Mutating a minibinder against the 13 kDa ribonucleoprotein-associated protein

The target is the eukaryotic 13 kDa ribonucleoprotein-associated protein: MSAPNPKAFPLADANLTNQILDLVQQAGQYKQLKKGANEATKTLNRGIAEFIVLTADTEPIEILLHLPLLCEDKNVPYVFVPSKTALGRACDVTRPVIACSVTTNEARELQSQIETIKRKIETLLI

The starting binder is: MSEKEKFRLRIFFLYAYGKYGDILGMDDDEYDYEIIFNDDFEKVYARFMKRFNKLSEENQRFIRKLERRVLARIDRMLQ

The structures and the effect of every mutation are computed predictions, not measurements.

The first round makes Phe7Tyr and Ile11Arg in binder helix 1, where Phe7 rests on target Glu62 and Ile11 just grazes target Glu62 and His66. Introduced into this binder, the pair is a large setback for predicted binding. No reliable complex emerges, so contacts cannot tell us which mutation is responsible. The starting design remains the parent.

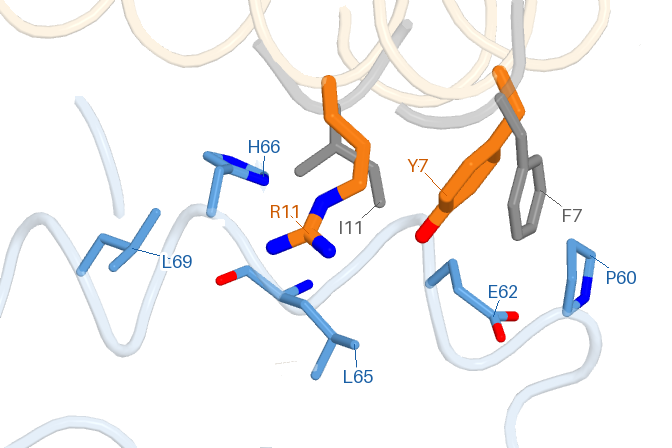
Phe7Tyr and Ile11Arg near target Glu62 and His66, with old side chains gray, new ones orange and target residues blue. Throughout, dashed lines are the polar contacts of just the one model drawn; some don't hold up in repeat predictions, and the text doesn't count them.

Round two combines Asp28Leu, in a binder loop, with Phe37Ile in helix 2. Asp28 lies against target Lys42 and forms a salt bridge with Arg46, while Phe37 touches target Ile63. What the pair produces is much tighter predicted binding. Leu28 lies along target Lys42, Asn45 and Arg46, and Ile37 keeps the Ile63 contact. Leucine may suit the hydrocarbon stems of lysine and arginine, though I can't credit either mutation alone. Both are carried forward.

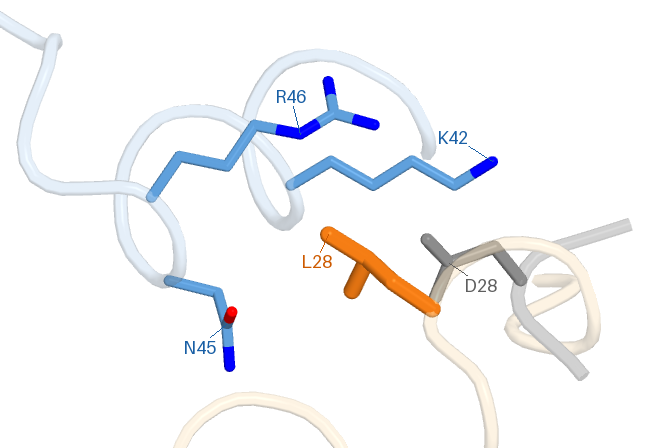
Asp28Leu beside target Lys42, Asn45 and Arg46.

Next, Phe7Met replaces a ring that now touches target Pro60, Glu62 and Ile63. I'd call it a predicted winner for binding the target. Met7 keeps the Glu62 and Ile63 contacts, and binder Lys19 regains one with target Leu70. A flexible chain perhaps lets helix 1 settle more comfortably. This design becomes the parent.

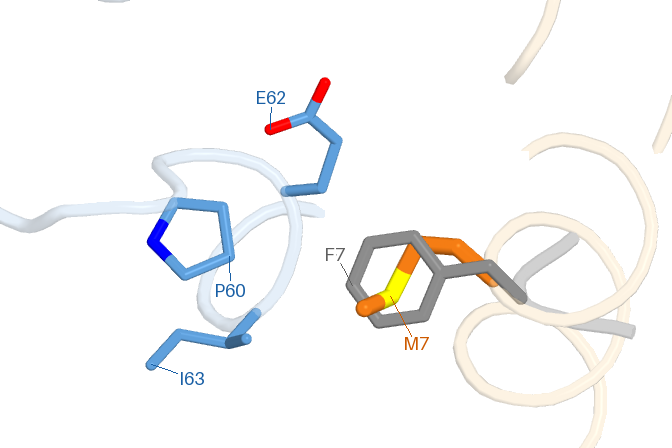
Phe7Met beside target Pro60, Glu62 and Ile63.

Round four makes Leu14Pro in helix 1 and Met77Glu in helix 4. Leu14 leans on target His66, and Met77 on target Leu65 and Leu69. Together they are a major setback for modelled binding, and the binder finds no convincing placement. Proline could break the helix, and glutamate would put charge against leucines; either might suffice.

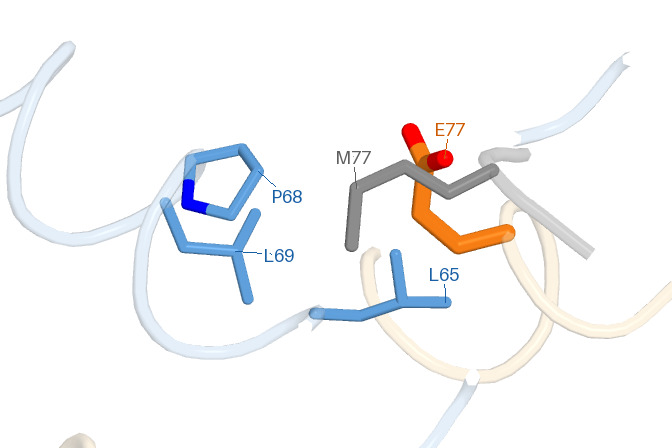
Met77Glu near target Leu65, Pro68 and Leu69.

Leu14Phe then comes with Leu78Phe, changing the leucine on target His66 and the helix 4 leucine on target Lys7, Glu62 and Leu65. What they produce is far weaker computed binding. Phe14 still meets His66, but Phe78 retains only Lys7, and binder Leu28 leaves target Asn45 and Arg46. The extra bulk may shift the whole binder.

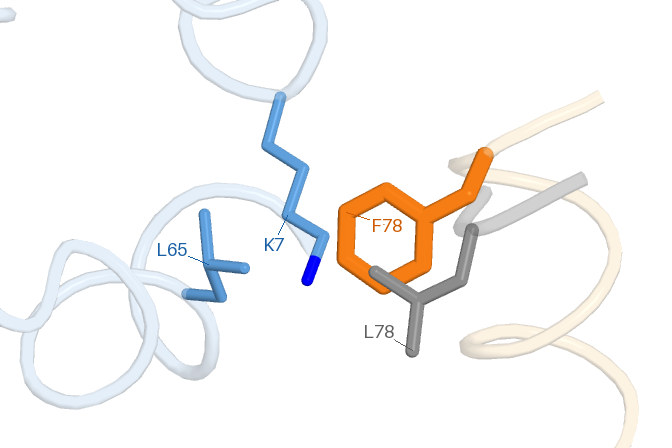
Leu78Phe near target Lys7 and Leu65, with the parent laid onto the new pose.

Round six is Tyr33Ile in helix 2. The tyrosine nestles among target Ala37, Asn38, Ile63, His66 and Ile98, and hydrogen-bonds to the Ile63 backbone. I'd call this mutation about neutral for predicted binding. Isoleucine gives up that bond and Ile98 but keeps the rest, including a backbone hydrogen bond to Asn38. A new hydrogen bond from binder Tyr31 to target His66 may compensate. The parent keeps Tyr33.

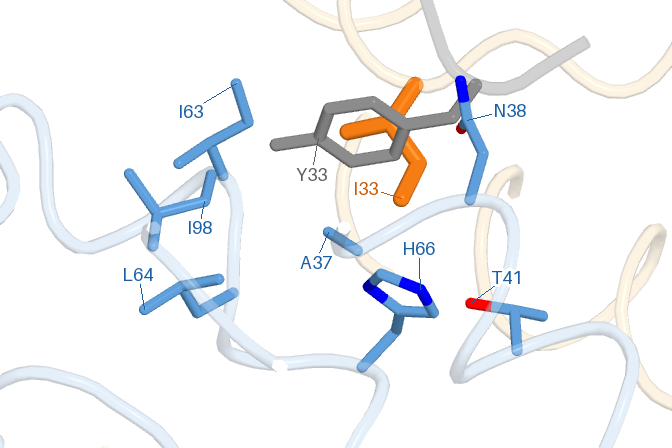
Tyr33Ile among target Ala37, Asn38, Ile63, His66 and Ile98.

Ile11Phe alters a side chain that, in this parent, sits against target Glu62, Leu65 and His66. Introduced here, it is predicted to be a severe setback for binding. The ring exchanges Glu62 for target Leu69 and keeps the other contacts. Those changes hardly explain the loss, but I suspect the space fits isoleucine's smaller shape.

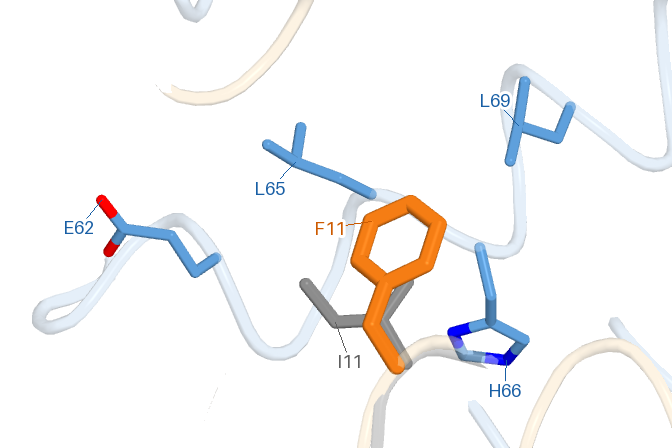
Ile11Phe against target Glu62, Leu65, His66 and Leu69.

Round eight pairs Leu14Phe with Ile37Leu, at positions touching target His66 and Ile63 respectively. The predicted result is much weaker binding. Phe14 stays on His66, Leu37 only brushes the target, and binder Leu28 comes off target Lys42 and Arg46. Either the larger ring or the altered branching could be disturbing the fit.

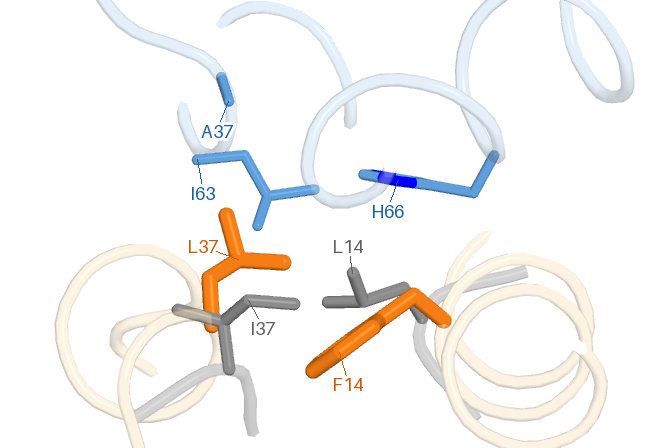
Leu14Phe and Ile37Leu near target Ala37, Ile63 and His66.

Tyr15Val replaces a helix 1 residue that covers target Leu69 and Leu70 and hydrogen-bonds to Asp73. I'd call it a heavy loser for modelled binding. Valine touches target His66 and Leu69 but reaches neither Leu70 nor Asp73, and binder Gly18 loses its backbone hydrogen bond to target Asn45. Tyrosine's reach and hydroxyl probably both contribute.

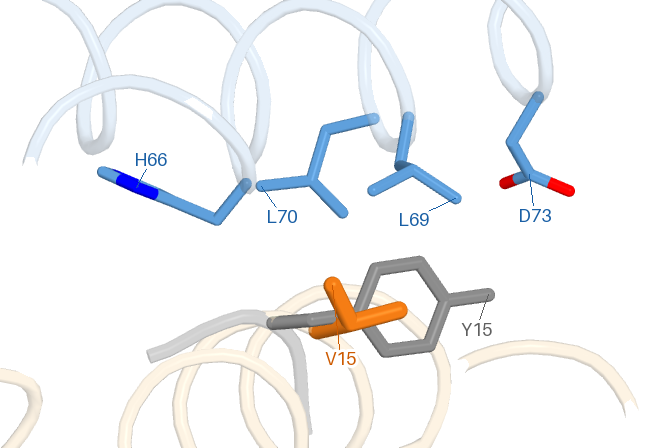
Tyr15Val beside target His66, Leu69, Leu70 and Asp73.

Round ten, Ile11Lys, returns to the isoleucine facing target Glu62, Leu65 and His66. In this binder it is a large setback for computed binding, leaving no dependable docking. Although Glu62 offers an opposite charge, partly burying a lysine likely costs more than a salt bridge could repay.

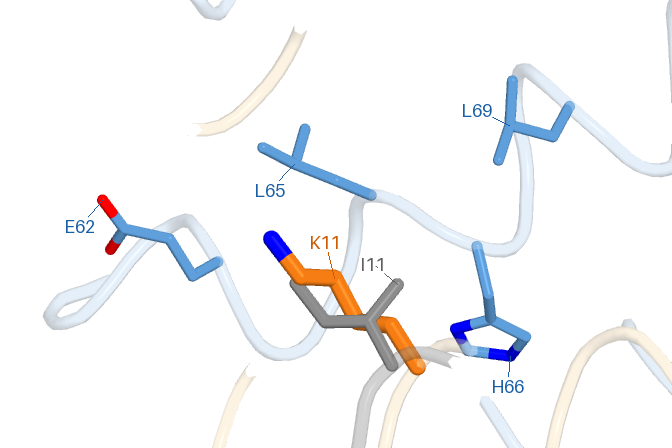
Ile11Lys near target Glu62, Leu65, His66 and Leu69.

Leu14Tyr changes only the leucine resting on target His66. What it produces is far weaker predicted binding. Tyrosine keeps that contact, but binder Tyr33 loses target Ala37 and its backbone bond to Asn38. As the phenylalanine variants also suggest, a ring here may push neighbouring parts of the interface out of place.

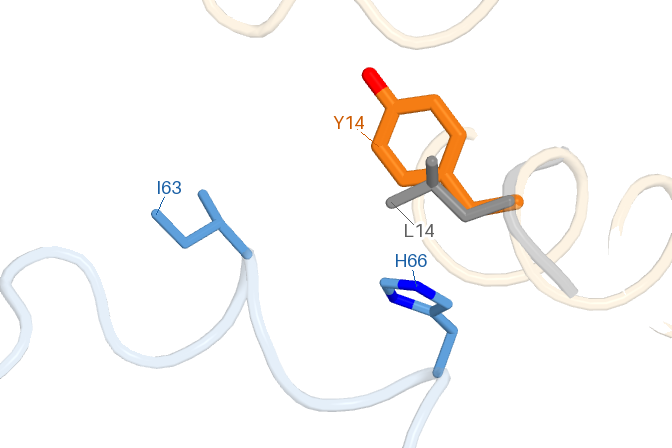
Leu14Tyr beside target Ile63 and His66.

Round twelve makes Ile74Arg in helix 4, where the isoleucine contacts target Leu69. I'd call it a predicted loser for binding, by a wide margin. There is no trustworthy complex to inspect, but a long, charged side chain is plausibly a poor partner for that leucine.

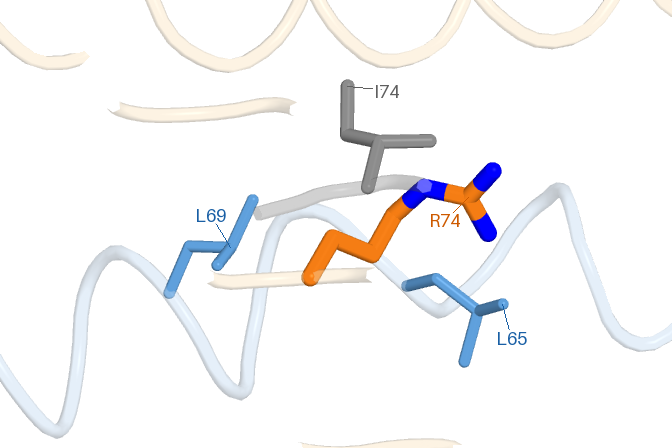
Ile74Arg near target Leu65 and Leu69.

Met77Tyr and Leu78Pro come together at the end of helix 4, where Met77 touches target Leu65 and Leu69, and Leu78 touches target Lys7, Glu62 and Leu65. Introduced into the parent, they are roughly neutral for predicted binding. Tyr77 keeps both leucines, adds Lys7 and hydrogen-bonds to the Leu65 backbone. Pro78 meets target Pro6 and makes a backbone hydrogen bond to Lys7. New contacts seem to offset old ones, and proline has little helix left to disrupt here. Neither mutation is kept.

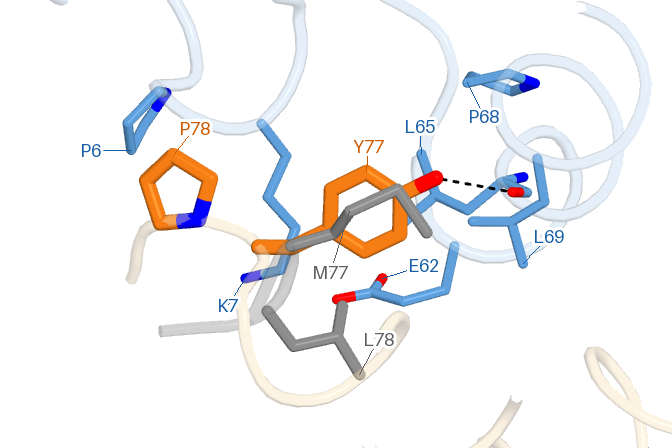
Met77Tyr and Leu78Pro near target Pro6, Lys7, Leu65 and Leu69.

Round fourteen, Tyr15Glu, revisits the tyrosine spanning target Leu69, Leu70 and Asp73. It produces much weaker modelled binding, with no credible bound arrangement. Glutamate probably fails to cover the leucines while also repelling the aspartate.

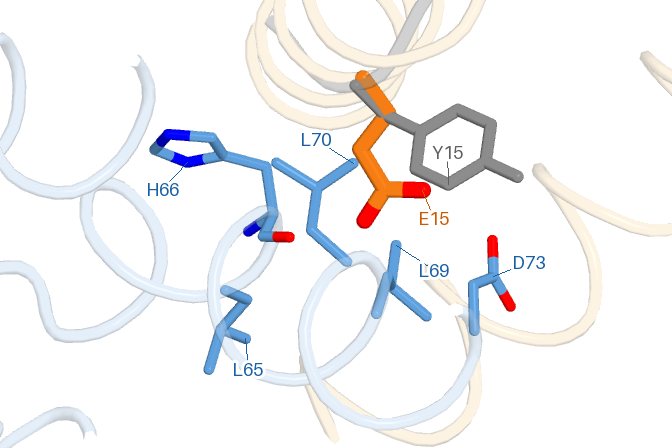
Tyr15Glu near target Leu69, Leu70 and Asp73, with the variant laid onto the parent's pose.

Ile11Asn and Ile37Tyr replace the isoleucine on target Glu62, Leu65 and His66 and the one on target Ile63. I'd call the pair a big loser for computed binding. Asn11 hydrogen-bonds to the Glu62 backbone but loses the packing, while Tyr37 still touches Ile63. Lost nonpolar contact at position 11 is a likely cause, though the tyrosine may share the blame.

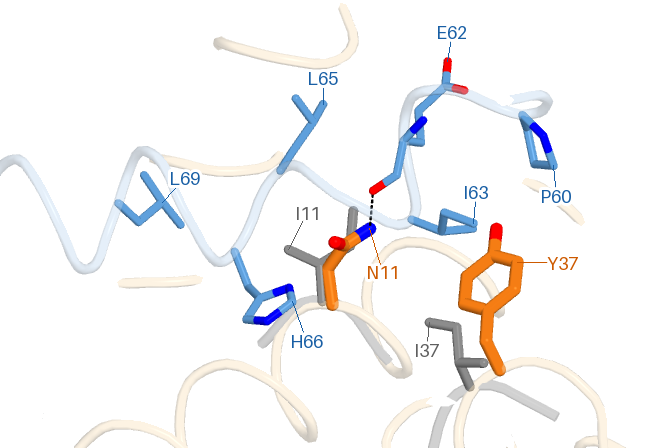
Ile11Asn and Ile37Tyr near target Glu62, Ile63, Leu65 and His66.

Round sixteen combines Leu28Glu with Arg73Val. Leu28 lies along target Lys42, Asn45 and Arg46. Binder Arg73, in helix 4, rests on target Leu69, hydrogen-bonds to its backbone and forms salt bridges with target Glu72 and Asp73. Together the mutations are a major setback for predicted binding. Glu28 gains a salt bridge to Arg46 and a hydrogen bond to Asn45, whereas Val73 keeps only the Leu69 packing. Losing the arginine's polar network may outweigh those gains, but the effects aren't separated.

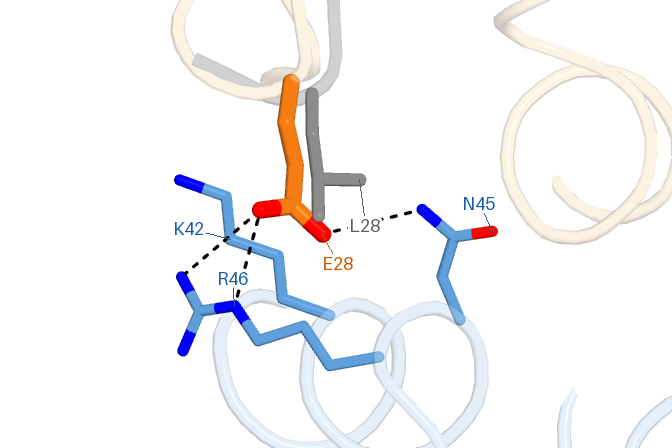
Leu28Glu beside target Lys42, Asn45 and Arg46.

Ile11Met comes with Leu28Pro, changing the binder's contacts with target Glu62, Leu65 and His66 and with target Lys42, Asn45 and Arg46. What they produce is far weaker expected binding. Met11 no longer meets His66, and Pro28 merely skims Lys42. Thinner packing at either site could account for it.

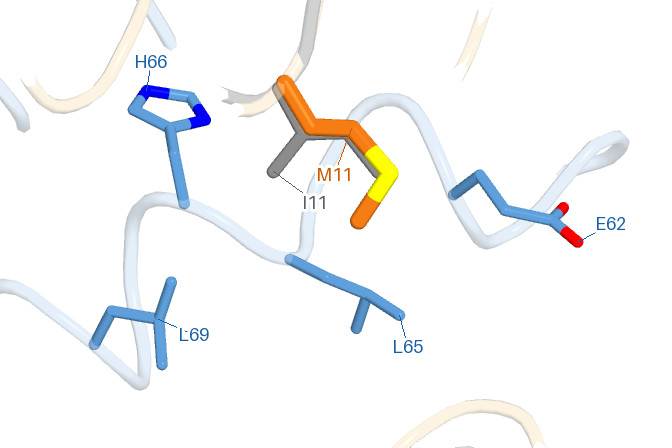
Ile11Met near target Glu62, Leu65, His66 and Leu69.

Round eighteen makes Arg73Ala and Leu78Phe. The arginine engages target Leu69, Glu72 and Asp73, and the leucine target Lys7, Glu62 and Leu65. I'd call this pair a loser for predicted binding. Phe78 keeps the leucine's partners, but Ala73 loses the salt bridges and scarcely reaches Leu69, which binder Ile74 also leaves. That points toward the missing arginine without isolating it.

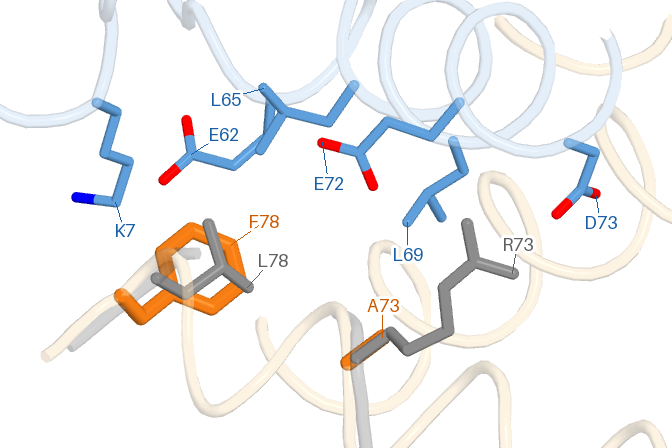
Arg73Ala and Leu78Phe near target Lys7, Glu62, Leu65, Leu69, Glu72 and Asp73.

The best design is the parent from round three, carrying Phe7Met, Asp28Leu and Phe37Ile. Its interface is confidently modelled and its predicted binding is far better than the starting design's: MSEKEKMRLRIFFLYAYGKYGDILGMDLDEYDYEIIINDDFEKVYARFMKRFNKLSEENQRFIRKLERRVLARIDRMLQ

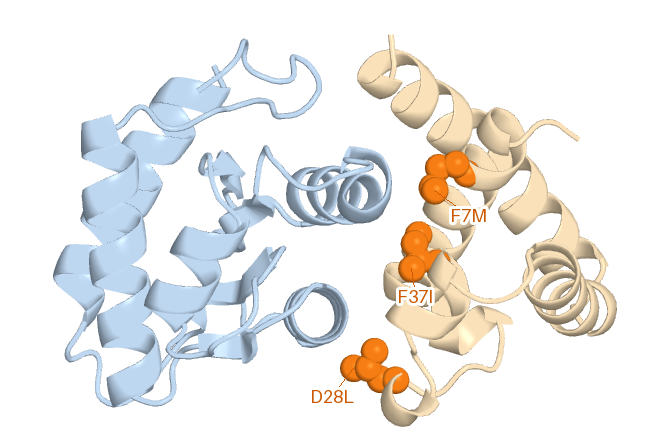
The final complex, with the target pale blue, the binder pale orange and side chains that differ from the start as orange spheres.

For this target, the predictions favor closely fitting nonpolar side chains over its Ile63, Leu65, His66 and Leu69. On the binder, that means methionine at 7, isoleucine at 11 and 74, and leucine at 14. Leu28 and Ile37 are favored as a pair, with the leucine lying along target Lys42, Asn45 and Arg46. At the target's acidic edge, Glu72 and Asp73, they favor binder Tyr15 and probably Arg73, with Lys19 adding a salt bridge.

Binder position 33 accepts isoleucine as well as tyrosine, and 77 and 78 accept tyrosine and proline together. The predictions argue against charge at 11, 15 or 74, aromatic bulk at 11 or 14, and a short side chain at 15. Proline at 14 or 28, glutamate at 77 and shortening Arg73 also look unfavorable, though each appears only alongside another mutation.